Scientist: The surface this minibinder covers, on a DUF2487 family protein from Jeotgalicoccus, is mostly helical, with hydrophobic side chains among charged ones.

The target sequence is: MLYNNRDLRVLKEEIEFVDTAIVPVMNIDFDGNMLHHANNLELIQHVTVQLEKQLKGRLLITPALTIVGGNTDSLITYKDQLFEYGFKKVISLSFDAAESEGVNNIKINSIPISDMDNNMKISIINDEVKSVIKQIINVWNQ

The 77-residue binder starts as: NARVRRFAESFHSLAPLFLNLRDDSIRNGGEDAESIKKFFRGDFRKRAKAVREESDGPEARALVAEILAALDLIDAW

Structure prediction before any mutation:
Amino acid sequence: MLYNNRDLRVLKEEIEFVDTAIVPVMNIDFDGNMLHHANNLELIQHVTVQLEKQLKGRLLITPALTIVGGNTDSLITYKDQLFEYGFKKVISLSFDAAESEGVNNIKINSIPISDMDNNMKISIINDEVKSVIKQIINVWNQ
Amino acid sequence: NARVRRFAESFHSLAPLFLNLRDDSIRNGGEDAESIKKFFRGDFRKRAKAVREESDGPEARALVAEILAALDLIDAW
């Protein structure tokens, strides 16, 4: 499921099947690294779309959590509210470690994709998606 | 039984994807293959058994039995 009106209207009825929330996490600072952060945002958007498409019926992709200045307090709030809603697993998906108690963190490799041709970009995204799916399986095995 | 049908759709979506990932990981070492087998043996089989307990009617029972038999074949790999 994606975070839109169509999917969310049925989430309560499907929570027994859609039991895993994926929280995309972006560490951003408005400094000399903005092009790097924009590349990472493009990459994680592609990865999360493919994750939902391939694991359809079990995942909710939440809105991305933006962390400015290293403040992780909002991740705790996301976790608490997602578990209270009925999700059984909450996974943060990030380029940096974004650890919180009770949240499994999966790290994506920061790969410069913005200037790649489409075939190379697709290949890189597919490799990252495969890696993330394997880690999601490990979370489900816990 | 709507719950059995949703579970069967989930299995038909996930099983080919995970089998392909297992075959790829065998070429690169056995660790991912064992993790994927553990998933089918553990989490997914547990969900199948829970759905079986709630199944009603011969069609629902037959569908869950087919899935459990497929899981036994996967476990034998």

Colleague: The structures and binding effects are all computed, so they would need experimental confirmation. Each step is compared with the parent sequence, the best design up to that point.

Scientist: Does F18→W + R47→V bind better or worse than the start?

Colleague: Far worse, by prediction, with no reliable placement on the target. In the parent, F18 on the binder's first helix rests against target L55, I137 and W140, while R47 on the second pairs with target D19. Tryptophan may crowd that patch, and valine cannot form the salt bridge.

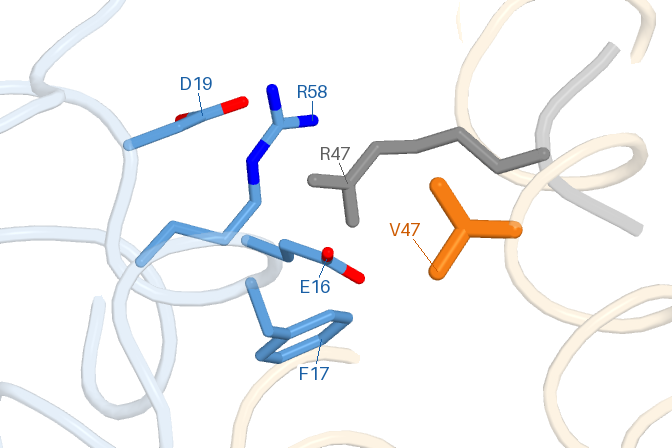
R47→V near target F17, D19 and R58, with the old side chain gray, the new orange and target residues blue. These views use one predicted model apiece and draw its polar contacts as dashes; the text follows the consensus of the predictions, so the two can differ.

Scientist: Would S13→A + L21→I be a step backward?

Colleague: No, a predicted step forward, and both changes are kept. Binder position 13 still only grazes the target. Position 21 moves from target K130 and I133 to K134, and binder I36 gains contact with target I137. Repacking may help, though neither change is isolated.

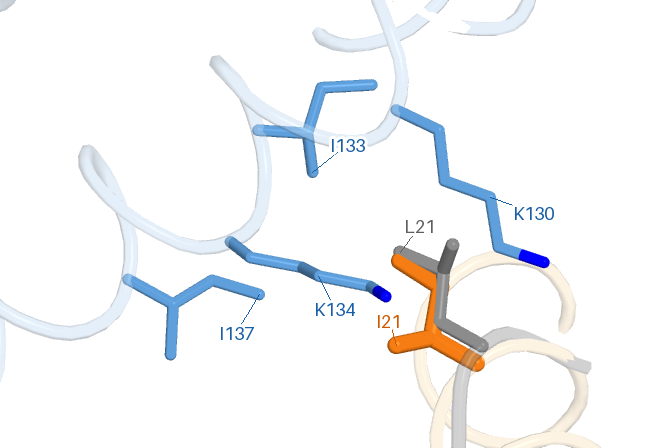
L21→I among target K130, I133, K134 and I137.

Scientist: True or false: S10→A + R47→Y would outperform this new parent sequence.

Colleague: False, it's expected to underperform. Alanine merely brushes the target, while tyrosine trades the bridge to target D19 for packing against F17 and R58. The binder shifts, and its R3 loses a salt bridge to target E16. The new packing apparently doesn't compensate.

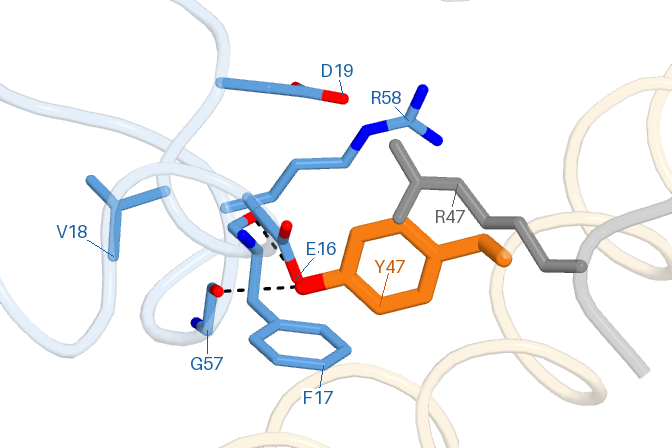
R47→Y beside target F17, D19, G57 and R58.

Scientist: Up, down or flat: how does R6→H + L17→K affect binding?

Colleague: Sharply down in the prediction, leaving no dependable pose. Binder R6 normally pairs with target E14 and lies against F17, while binder L17 meets target Q54. Shorter, mostly neutral histidine may lose the pairing, and lysine brings charge into a packing site.

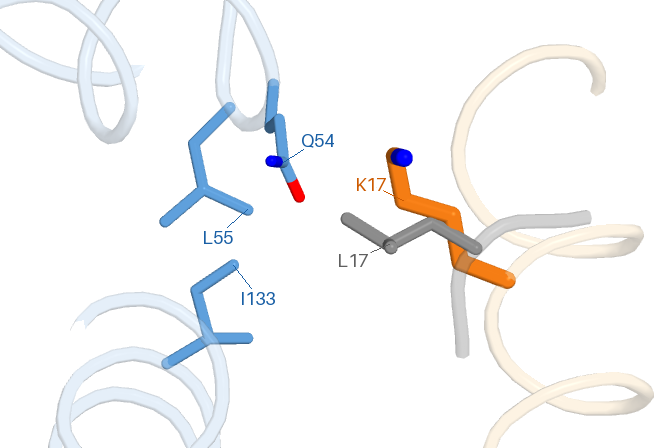
L17→K overlaid on the parent's pose, near target Q54, L55 and I133.

Scientist: I'm considering ordering D32→F + I36→Q. Better or worse?

Colleague: Much worse, as modelled, and its position is uncertain. The changes remove the charge that pairs binder loop residue D32 with target K134, and put a polar group where binder I36 meets target I137. Either could be costly.

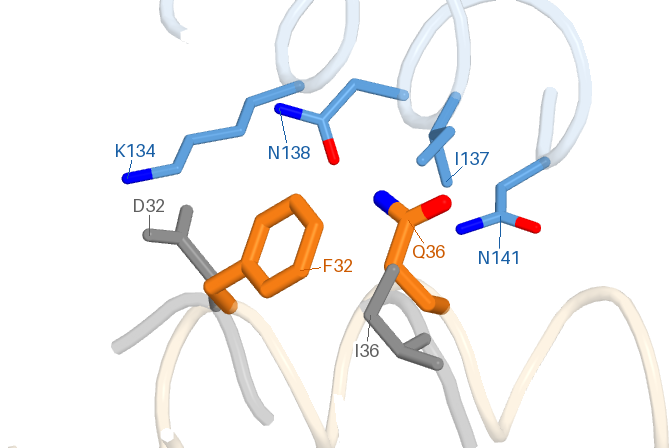
D32→F + I36→Q overlaid on the parent's pose, near target K134 and I137.

Scientist: Would I26→K set the binder back?

Colleague: Yes, predicted binding worsens. Neither side chain at this first-helix position steadily touches the target. Elsewhere, binder F18 loses target W140 amid other rearrangements, but the contacts offer no direct explanation.

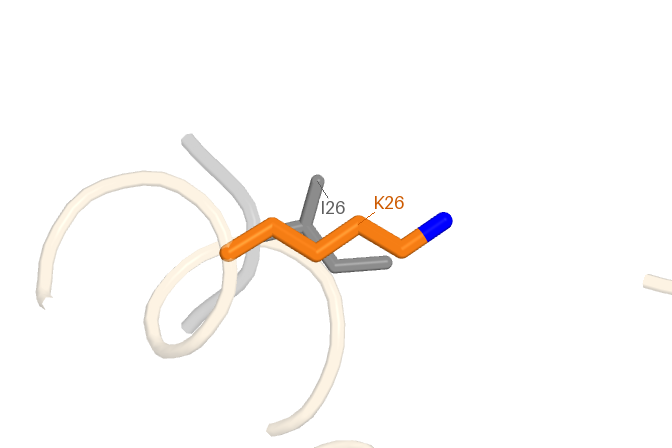
I26→K, with no target residue close enough to draw.

Scientist: True or false: D24→G + F39→I would beat the parent.

Colleague: False, it's predicted to fall far short, with no settled binding mode. Binder D24 ordinarily pairs with target K130, and binder F39 covers target I137 and W140. Glycine removes the charge and may loosen the helix, while isoleucine lacks the ring's broad face.

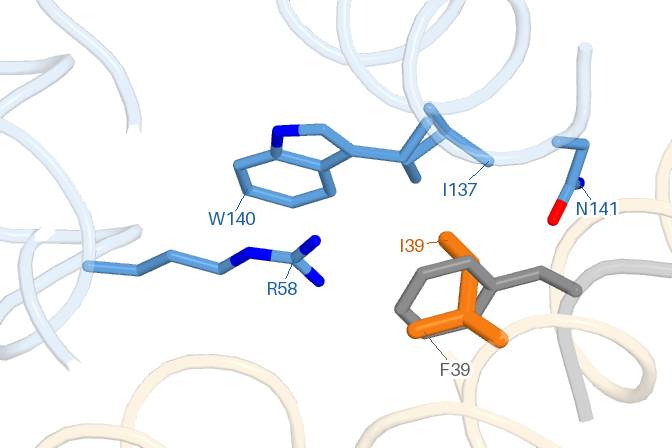
F39→I near target R58, I137 and W140.

Scientist: Up, down or flat for I21→L + S35→P?

Colleague: Down, by prediction. Leucine returns to target K130 and I133, and binder I36 loses target I137. Proline, early in the second helix, keeps a backbone hydrogen bond to target N141 but lacks the hydroxyl that bonds to N138 and N141 in the parent.

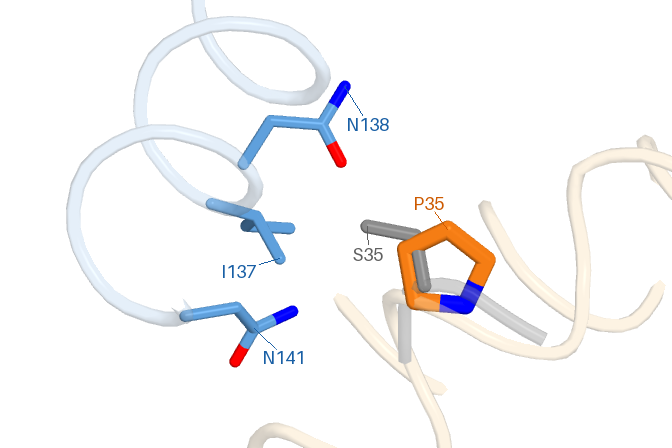
S35→P beside target I137, N138 and N141.

Scientist: Would K38→E + D43→P bind better or worse?

Colleague: Worse, computed binding drops. Glutamate still rests against target N141, but proline gives up the salt bridge to target R58 and may distort the second helix. Binder L14 and F39 also lose packing.

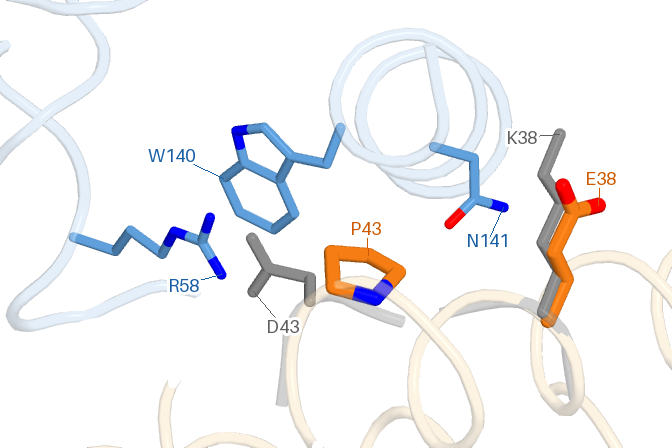
K38→E + D43→P near target R58, W140 and N141.

Scientist: Is I21→Q a step backward?

Colleague: Yes, modelled binding weakens. Glutamine adds a hydrogen bond to target K134, but the binder shifts and its R6 stops packing against target E14 and F17. A local gain seems to carry a distant cost.

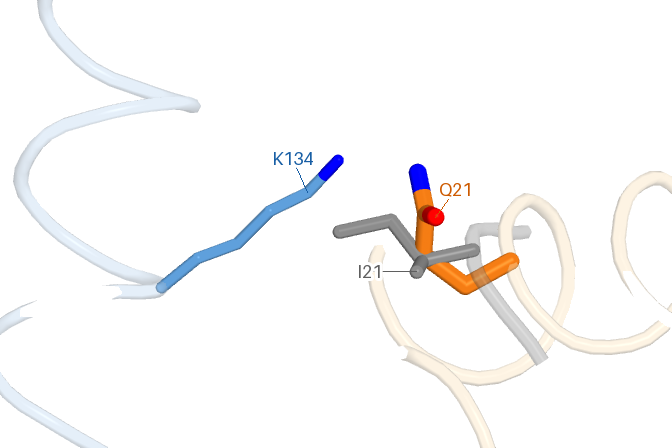
I21→Q beside target K134, with the parent overlaid on the new pose.

Scientist: True or false: L14→D would outperform the parent.

Colleague: False, it's predicted to underperform. This first-helix position leaves target L55 to pair with R58, and binder F18 loses target L55 and I137. The salt bridge apparently can't replace that hydrophobic packing.

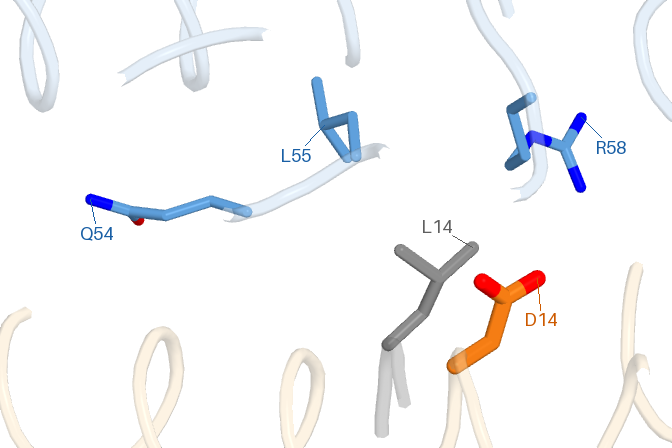
L14→D near target Q54, L55 and R58.

Scientist: Up, down or flat with S35→D + R47→N?

Colleague: Down, as computed. Aspartate loses serine's side-chain hydrogen bonds to target N138 and N141. Asparagine, short and neutral, loses arginine's links to target D19 and the E16 backbone. Both losses may contribute.

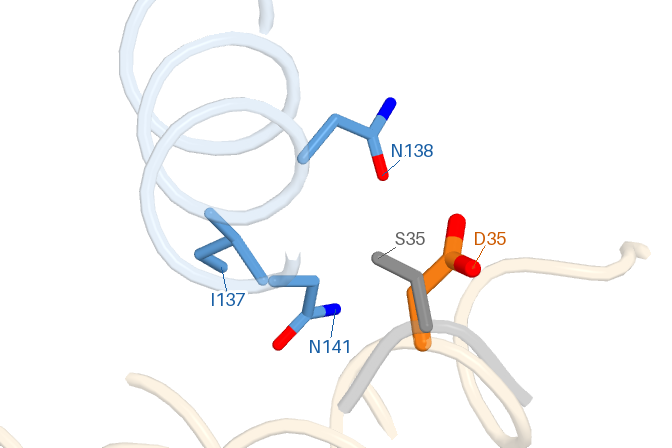
S35→D beside target I137, N138 and N141.

Scientist: If I order F18→Y + F39→L, should I expect better or worse?

Colleague: Expect far worse binding, with no convincing modelled pose. Both parent rings contact target I137 and W140. Tyrosine may bury an unpartnered hydroxyl there, and leucine may leave a gap.

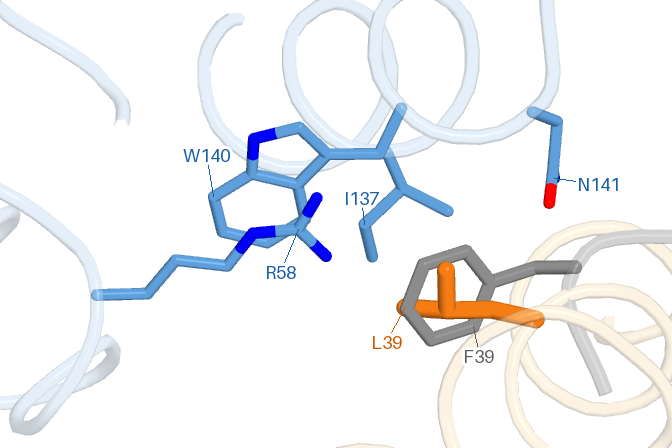
F39→L near target R58, I137 and W140.

Scientist: Would D32→Q + S35→Y lose ground?

Colleague: Yes, a great deal by prediction, and no clear placement emerges. Glutamine lacks the charge that pairs with target K134, and tyrosine may be too bulky for serine's place beside target N138 and N141.

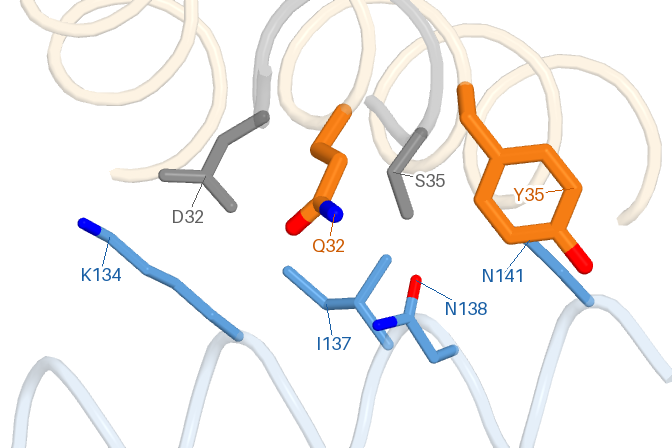
D32→Q + S35→Y overlaid on the parent's pose, near target K134, N138 and N141.

Scientist: True or false: F7→L would beat the parent.

Colleague: True, it's predicted to bind better and is carried forward. At this first-helix position, both old and new side chains only skim target F17. Binder R47 gains packing there, while binder F39 loses target I137. The smaller residue may let its neighbours settle, though the cause is unclear.

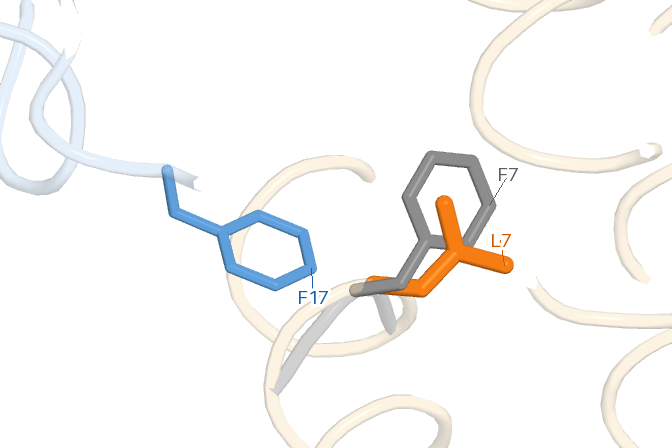
F7→L beside target F17.

Scientist: Up, down or flat for F18→R + R47→F?

Colleague: Far down in the prediction, without a trustworthy pose. Arginine brings charge to hydrophobic target L55, I137 and W140, and phenylalanine cannot pair with target D19. Either might be responsible.

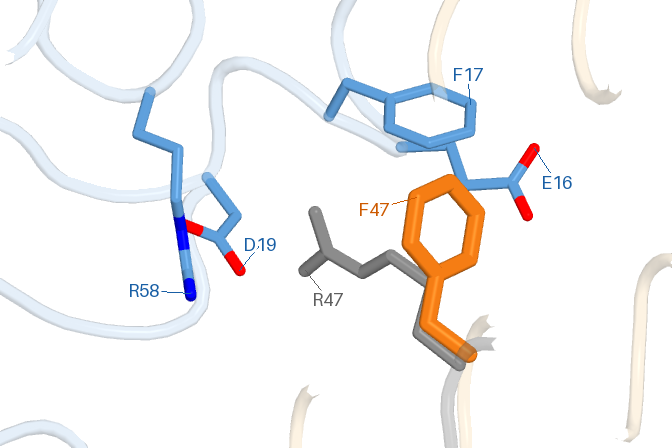
R47→F overlaid on the parent's pose, near target F17, D19 and R58.

Scientist: Does I21→L + E31→K bind better or worse?

Colleague: Far better, by prediction, and both changes stay. Leucine keeps the contact with target K134, and the loop lysine, like the glutamate before it, has no lasting target partner. Binder R6 gains target V10 and E13, binder L7 settles against target F17, and binder F18 loses target L55 and I137. Leucine accompanies a loss when paired with S35→P, so the lysine may matter, but no step isolates it.

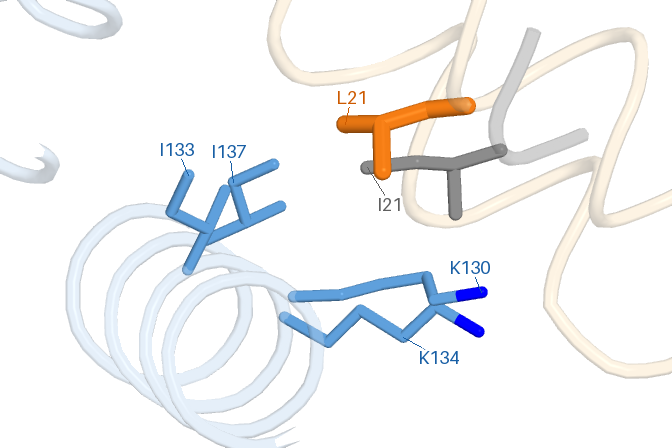
I21→L among target K130, I133, K134 and I137.

Scientist: Which design is best overall?

Colleague: The one carrying F7→L + S13→A + E31→K, confidently placed and predicted to bind far better than the start. Its sequence is: NARVRRLAESFHALAPLFLNLRDDSIRNGGKDAESIKKFFRGDFRKRAKAVREESDGPEARALVAEILAALDLIDAW

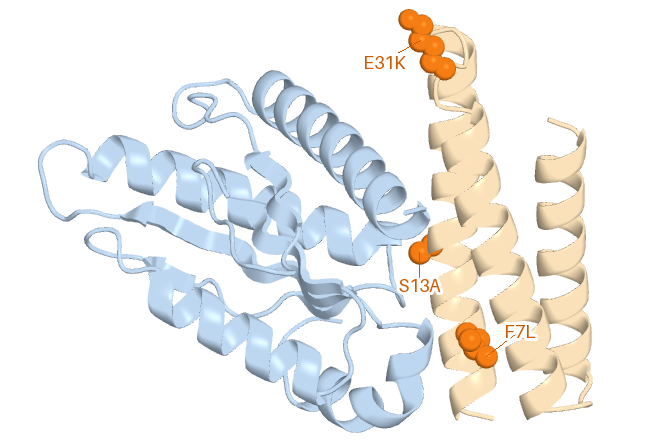
The final complex, target pale blue and binder pale orange, with side chains that differ from the start as orange spheres.

Scientist: What does this target want from a binder?

Colleague: The predictions favor a hydrophobic centre, with binder L14, L17, L21 and F39 against target L55, I133, K134, I137 and W140, plus binder L7 against target F17. Around it, they favor binder R3 and R6 facing the target's glutamates, binder D24, D32 and D43 facing target K130, K134 and R58, and small binder S35 hydrogen-bonding to target N138 and N141.

They disfavor polar or charged replacements in that centre, prolines in the second helix, and replacing binder F18 or R47, although F18 is no longer among the main contacts in the final model. Much of this rests on paired changes, so individual contributions remain uncertain.